Designing a minibinder for a Xanthomonadales ABM domain protein

The target is an ABM domain-containing protein from a Xanthomonadales bacterium: MYARMVKGQFKPDKFDFVTSTLEKEVIPLLKKQKGFRDEVSFFAKDMKEGYAISFWDNKTDLEKYEKEVYPKVHEKMADAYATQPVAHDFEIANSTWYKIHAA

The starting binder has 90 residues: SMEKILEYLQEVDEEERIFRNRIKEIRAAGGPDARREIRREIREFRRAIRRILRRARRELSGNELNRFYIVVALMIASLFIENGLEGFLN

The two are predicted to dock like this:
């Protein structure tokens, strides 16, 4: 299983726009993608930083989404960002999870 | 519930902010013990996260708890990569 984490700082007055766009446009689009499993999204307590984590069956399906679809998702949110978002992809495995706990 | 998960994730984010600022301060000071001080801050951060995880385990269960653990792991990994600390993710 693979995950993509996108973390970004938003303009002060864009919270309602971001949440509405996520719920009404982005999530429905994600649900149509091959290999999409789930999304977890939240704002930090101060409402400035947002996290969006999508979960995927495999690397190939995630990479196809990143190349062919994510630019459209970014475009919907682009004017709401105060700074360019940071994104990371992760392979999710039980051993990685246990290593974090054991440390 | 999703509301409880979000509250715990916000606690993790706050601990990450505290940790990030402390690492920044240690590096800015540039003292001869900076590496040892960073290792101490990593230990303190891990303790703070373990306390949050322990509380969450009492209130979350099943798939909610598994999702929470995974999201926390990704948040920590992102924090450490962004701050040049990926060698401590073992």
């Amino acid at each position: 299983m693979y995950a993509r984490m996108v973390k970004g700082q938003f303009k002060p007055d864009k919270f309602d726009f971001v949440t509405s766009t996520l719920e009404k446009e982005v999530i429905p689009l994600l649900k149509k993608q091959k290999g999409f499993r789930d999304e977890v999204s939240f704002f930090a307590k101060d409402m400035k930083e947002g996290y969006a984590i999508s979960f995927w069956d495999n690397k190939t399906d995630l990479e196809k989404y990143e190349k062919e679809v994510y630019p459209k998702v970014h475009e919907k949110m682009a004017d709401a960002y105060a700074t360019q978002p940071v994104a990371h992809d992760f392979e999710i495995a039980n051993s990685t999870w246990y290593k974090i706990h054991a440390a | 519930s999703m509301e409880k998960i979000l509250e715990y994730l916000q606690e993790v984010d706050e601990e990450e902010r505290i940790f990030r600022n402390r690492i920044k301060e240690i590096r800015a000071a540039g003292g001869p013990d900076a590496r040892r001080e960073i290792r101490r801050e990593i230990r303190e951060f891990r303790r703070a996260i373990r306390r949050i995880l322990r509380r969450a385990r009492r209130e979350l269960s099943g798939n909610e708890l598994n999702r929470f653990y995974i999201v926390v792991a990704l948040m920590i990994a992102s924090l450490f990569i962004e701050n040049g600390l990926e060698g401590f993710l073992n």

All structures and binding changes here are computed predictions, unconfirmed by measurement.

Problem: My colleague thinks the binder mutant with R17→K and L74→Y should bind more poorly than its parent, the best design so far. Is that true?

Solution: Yes, predicted binding is far poorer. In the parent, R17 on helix 1 forms a salt bridge with target D46, and L74 on helix 3 rests against target F90. The mutant cannot be placed reliably, so its contacts are unknown. Shorter lysine or bulkier tyrosine could be responsible.

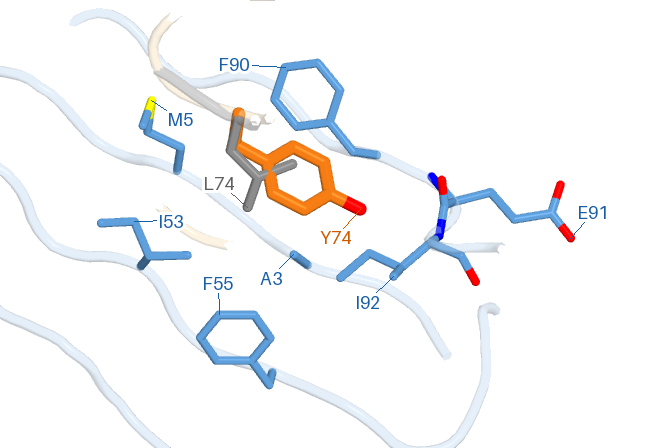
L74→Y, with the mutant overlaid on the parent's pose near target M5, F55 and F90 (old side chain gray, new orange, target blue). Each close-up shows one of several predicted models, with close polar atoms joined by dashes; the description keeps to bonds found in a majority of the models.

Problem: Comment on whether R46→A favors or disfavors binding.

Solution: It is predicted to do neither, and the parent stays. Binder position 46, on helix 2, makes no lasting target contact as arginine or alanine.

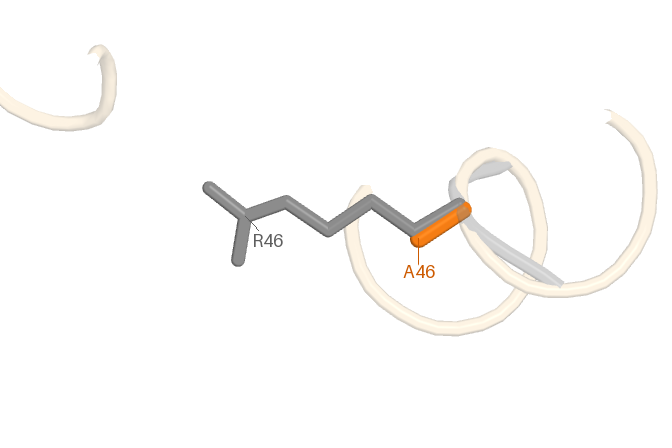
R46→A, with the parent overlaid on the new pose and no target residue close enough to draw.

Problem: We are deciding which designs to keep. Should the mutant with E82→Q and N90→K bind worse than the parent?

Solution: No, it should bind about the same, and we keep the parent. On helix 3, E82 pairs with target K7 and leans against target H88. Neutral glutamine hydrogen-bonds to K7 and touches target V86 instead, apparently a fair exchange. Binder loop position 90 stays out of contact.

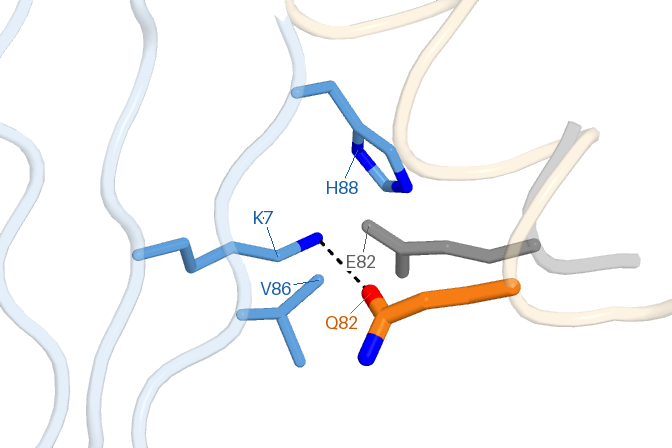
E82→Q beside target K7, V86 and H88.

Problem: If we introduce E82→D, should we expect the binder to improve?

Solution: Yes, improvement is expected, and this mutant becomes the parent. Aspartate keeps the salt bridge with target K7 and hydrogen-bonds to target H88, which glutamate only leaned against. One carbon shorter, it seems to place its carboxylate where both partners can use it.

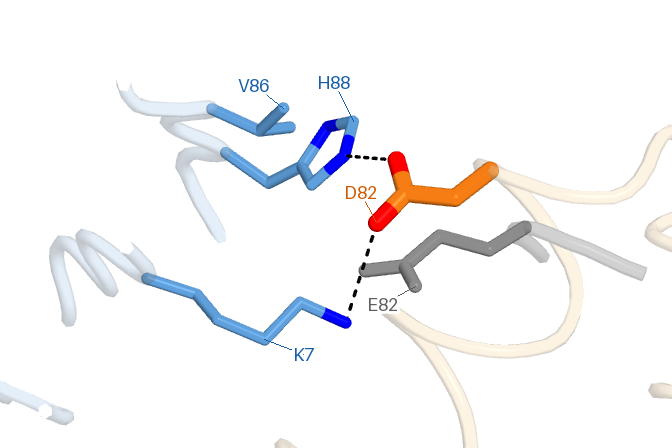
E82→D beside target K7, V86 and H88.

Problem: I plan to introduce L9→I, R20→F, L79→Y and D82→K. What happens to binding?

Solution: Predicted binding falls sharply, with no dependable pose. In the parent, L9 contacts target F42, while R20 and L79 lie near target K7. Lysine at 82 would put a positive charge where aspartate pairs with K7. Repulsion is plausible, but the other replacements may contribute.

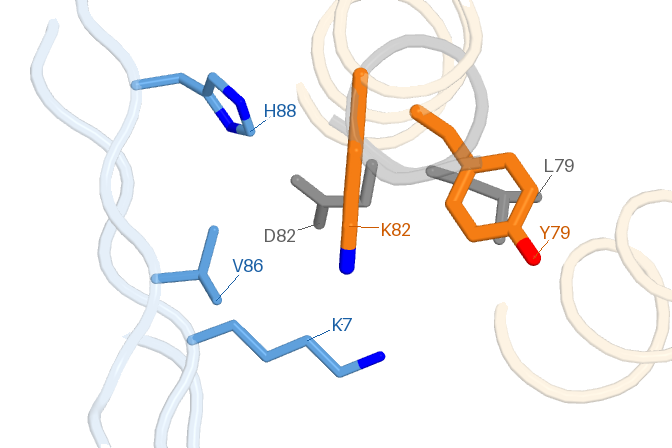
D82→K and L79→Y near target K7, V86 and H88.

Problem: May I ask whether combining D13→V, I49→L, I70→L and A73→N is bad news for binding?

Solution: No, the prediction is very good news, and all four replacements pass into the new parent. On helix 1, D13 hydrogen-bonded to target Y51 but sat near the like charge of target E49. Valine removes that conflict and nestles among target F42, A44 and Y51, while binder R17 and R20 now engage E49.

On helix 3, L70 retains target F55 and I92 and adds W97, which N73 grazes. Binder L49 makes no steady contact. Valine offers an appealing explanation, though its share is not isolated.

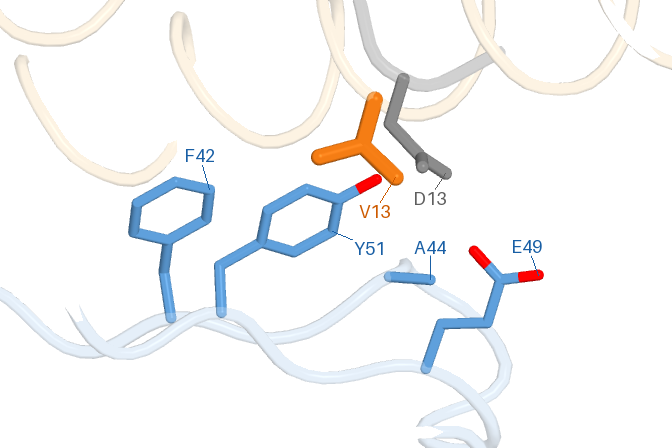
D13→V among target F42, A44, E49 and Y51.

Problem: Is my colleague right that L6→V with I76→T should bind more poorly than the parent?

Solution: No, predicted binding is comparable, and the parent stands. Valine on helix 1 settles against target F42, which leucine only brushed, and position 76 stays out of contact. Binder R20 loses its bridge to target E49 and binder V71 leaves F42, so gains and losses may cancel.

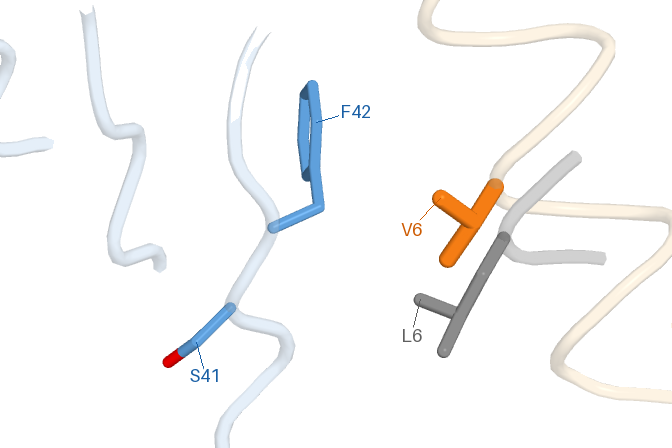
L6→V beside target S41 and F42.

Problem: Comment on whether L74→Y with I81→Q favors or disfavors binding.

Solution: The pair strongly disfavors predicted binding. L74 lies against target F55 and F90; tyrosine keeps F90 but trades F55 for target A3 and I92. On the same helix, Q81 adds a hydrogen bond to target H88, isoleucine's neighbor. The contacts do not explain the decline, though a large ring with a hydroxyl may suit this nonpolar patch poorly.

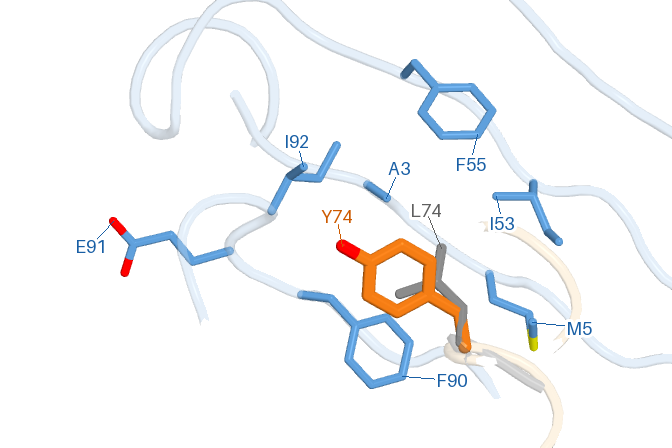
L74→Y near target A3, F55, F90 and I92.

Problem: Before we choose what to keep, should the mutant with L6→E, Q10→D, R17→D and L74→Y bind worse?

Solution: Yes, it should bind far worse, and the pose shifts. D17 forfeits arginine's salt bridges to target D46 and E49. D10 trades a backbone hydrogen bond at target F43 for one at K45, bringing its negative charge near D46. E6 only skims the surface, while Y74 spreads toward target M5, I53 and Y98. Adding acids opposite an acidic patch probably hurts.

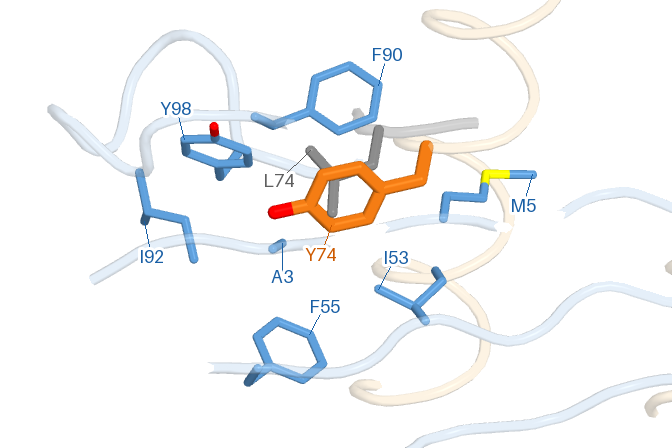
L74→Y near target A3, M5, I53, F90 and Y98.

Problem: If we introduce N66→R, should we expect an improvement?

Solution: No meaningful change is expected, so the parent remains. Asparagine at this helix 3 position has no steady partner, and the longer arginine merely grazes target W97.

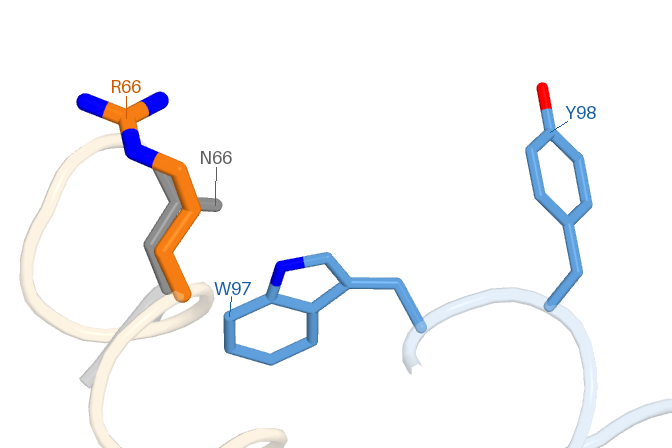
N66→R near target W97 and Y98.

Problem: I am planning R17→S with V71→F. What happens to binding?

Solution: Predicted binding drops steeply. Serine is too short and lacks the charge to keep arginine's bridges to target D46 and E49. On helix 3, V71 fits against target F42 and I53; phenylalanine leaves F42 and reaches target V40 and F55. Lost charge pairing and added bulk are both plausible causes.

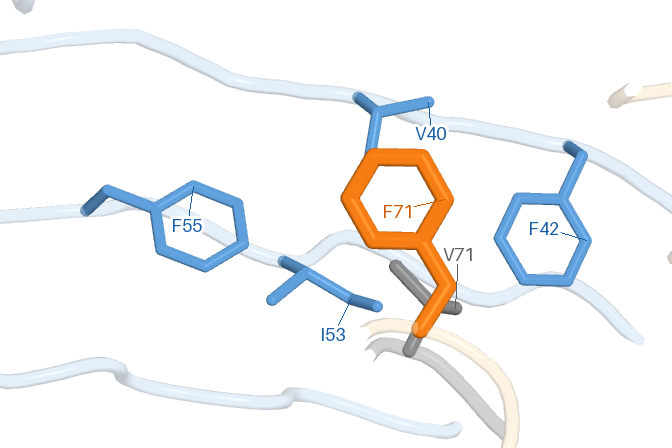
V71→F among target V40, F42, I53 and F55.

Problem: Would you mind telling me whether N66→E is bad news for binding?

Solution: It is predicted to be neither good nor bad, and is not adopted. Like asparagine, glutamate finds no lasting partner. With either charge tolerated, position 66 appears peripheral.

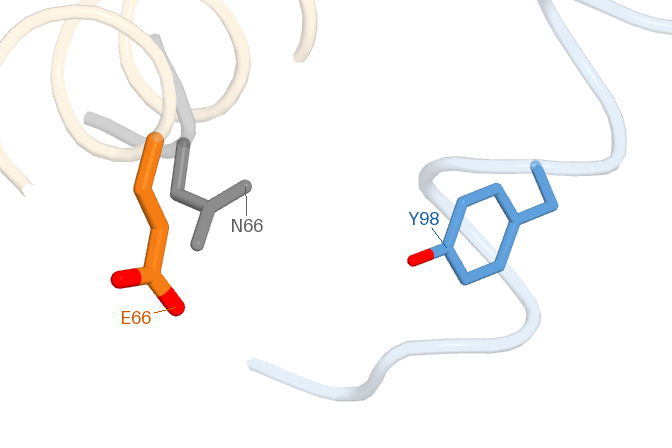
N66→E near target Y98.

Problem: My colleague expects L9→M to weaken binding. Do you agree?

Solution: No, computed binding is comparable, and the parent keeps leucine. Both side chains rest against target F42, suggesting that either flexible, nonpolar residue can cover this ring.

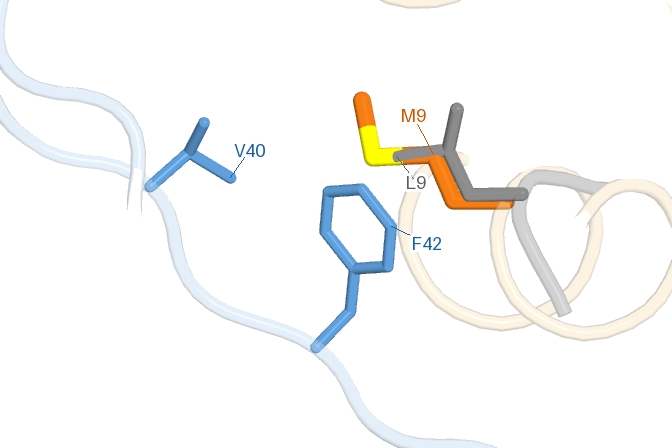
L9→M beside target V40 and F42.

Problem: Comment on whether I81→E with F88→L favors or disfavors binding.

Solution: The pair favors predicted binding, and both replacements enter the parent. Glutamate preserves isoleucine's contact with target H88 and adds a hydrogen bond, while binder S78 also settles against that histidine. Binder loop position 88 has no steady contact either way. E81 is thus the likelier contributor, but it is not tested alone, and glutamine made a similar bond in an unfavorable mutant containing Y74.

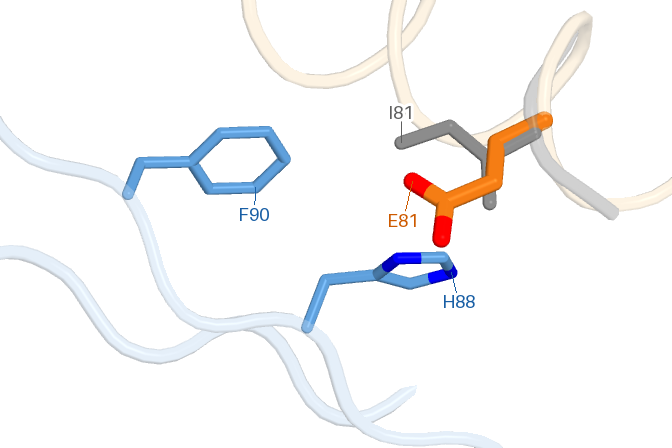
I81→E beside target H88 and F90.

Problem: We are sorting our designs. Should the mutant with R17→Y, R20→K, A77→Q and L79→F bind worse than the parent?

Solution: Yes, it should bind much worse. Y17 touches target M47 in place of bridging to D46 and E49, although K20 preserves its own bridge to E49. Q77 loosens alanine's contact with target F90, F79 only brushes target K7, as leucine did, and binder E81 loses its hydrogen bond. Losing arginine 17 is again a likely factor.

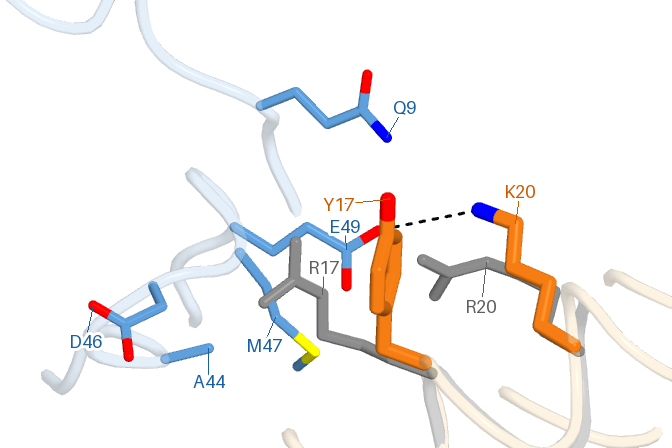
R17→Y and R20→K near target D46, M47 and E49.

Problem: If we introduce E16→R, I76→E, E81→L and L89→V, should the binder improve?

Solution: No, expect a decline. On helix 1, R16 keeps glutamate's hydrogen bond to target Y51 but brings positive charge near target K7. L81 touches target H88 and F90 but cannot hydrogen-bond, and binder V13 loses target F42 and A44. Positions 76 and 89 remain out of contact. Repulsion and the lost interactions may share responsibility.

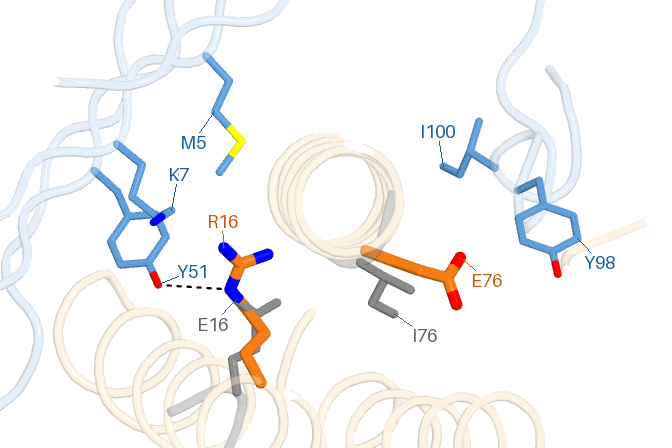
E16→R and I76→E, with target K7, Y51, Y98 and I100.

Problem: I plan to introduce E14→K, R17→A, L74→F and L89→M. What happens to binding?

Solution: Modelled binding decreases greatly. K14 gives up glutamate's hydrogen bond to the backbone of target K45, A17 loses both salt bridges, and binder R67 parts from target D38. M89 makes no steady contact. F74 reaches beyond target F90 to A3, M5, I92 and W97, but a broader footprint apparently cannot offset the losses and may itself disturb the fit.

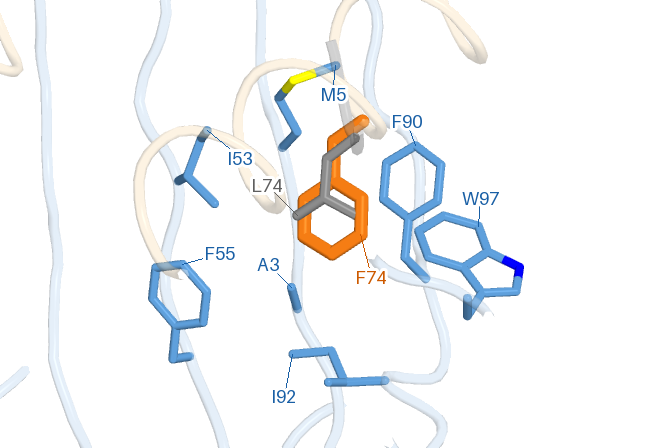
L74→F among target A3, M5, F90, I92 and W97.

Problem: May I ask whether Y69→Q with V71→F is bad news for binding?

Solution: Yes, the prediction is very bad news, even with R17 intact. F71 keeps valine's contact with target F42 and adds target M5, Y51 and I53, while position 69 has no steady contact before or after. Both F71 mutants fare badly, suggesting crowding against the target's strands, although losing Y69 could affect the binder's own fold.

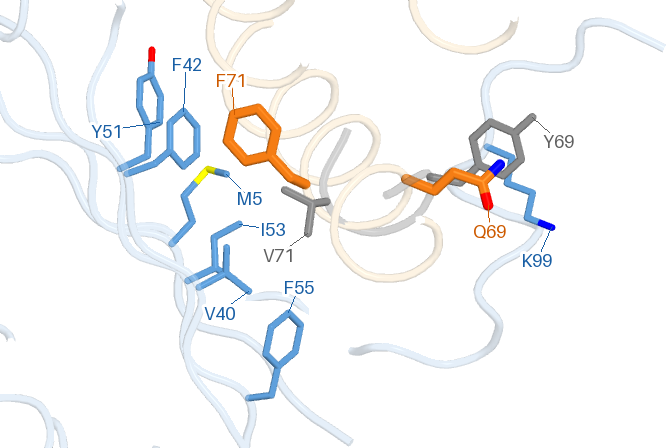
V71→F and Y69→Q, with target M5, F42, Y51 and I53.

Problem: Is it true, as my colleague thinks, that Q10→W, R17→Y, L70→V and L74→F together should weaken binding?

Solution: Yes, predicted binding is far weaker, and no trustworthy pose emerges. The mutant removes the side chains that bond to the target's F43 backbone, D46 and E49. It also shrinks the residue facing target F55 and I92 and enlarges the one facing F90. These effects cannot be separated.

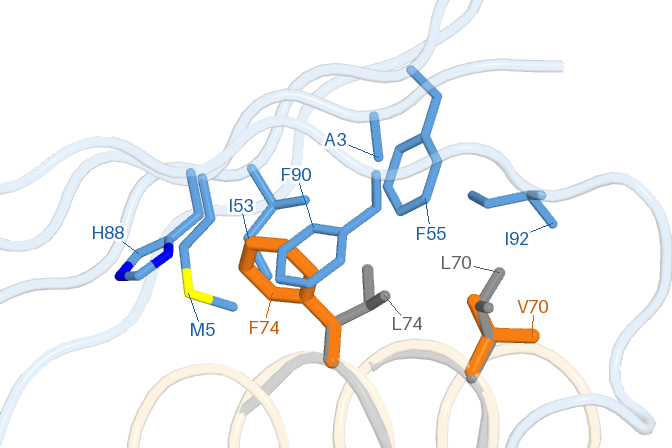
L74→F and L70→V, with the mutant overlaid on the parent's pose near target F55, F90 and I92.

The best design carries D13→V, I49→L, I70→L, A73→N, I81→E, E82→D and F88→L. It has a confidently modelled interface and is predicted to bind far better than the start: SMEKILEYLQEVVEEERIFRNRIKEIRAAGGPDARREIRREIREFRRALRRILRRARRELSGNELNRFYLVVNLMIASLFEDNGLEGLLN

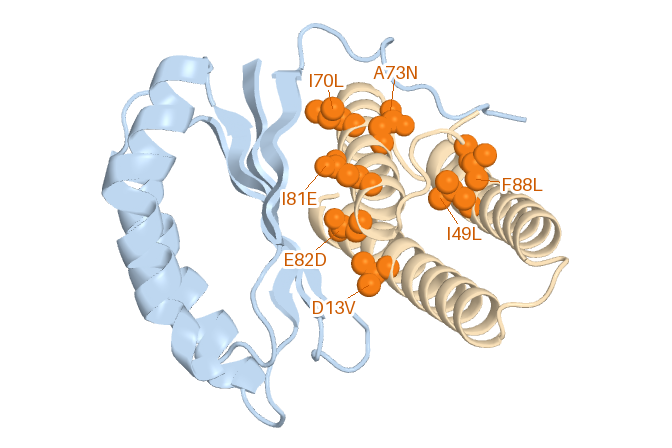
The final complex, with the target pale blue, the binder pale orange and side chains that differ from the start as orange spheres.

The predictions favor modestly sized nonpolar side chains from helices 1 and 3 against the target's strands. Binder L9 (or methionine), V13, V71 and M75 surround target F42, with V13 and M75 also covering Y51. Binder L70 meets target F55 and I92, while L74 and A77 meet F90.

Around this core, they favor matched polar partners: binder R17 and R20 for the target's acidic D46 and E49, R67 for D38, and Q10 and E14 for the backbone at F43 and K45. Binder E16 bonds to target Y51 and E81 to H88, while S78 and D82 serve both K7 and H88. Aspartate over glutamate at 82 is the one gain traced to a single replacement.

The predictions argue against replacing R17, putting aromatic rings at 71 or 74, and placing like charges near target K7, D46 or E49, though these warnings all come from combined replacements. Extra contacts alone do not ensure better predicted binding, and the replacements tried at binder positions 46 and 66 change little.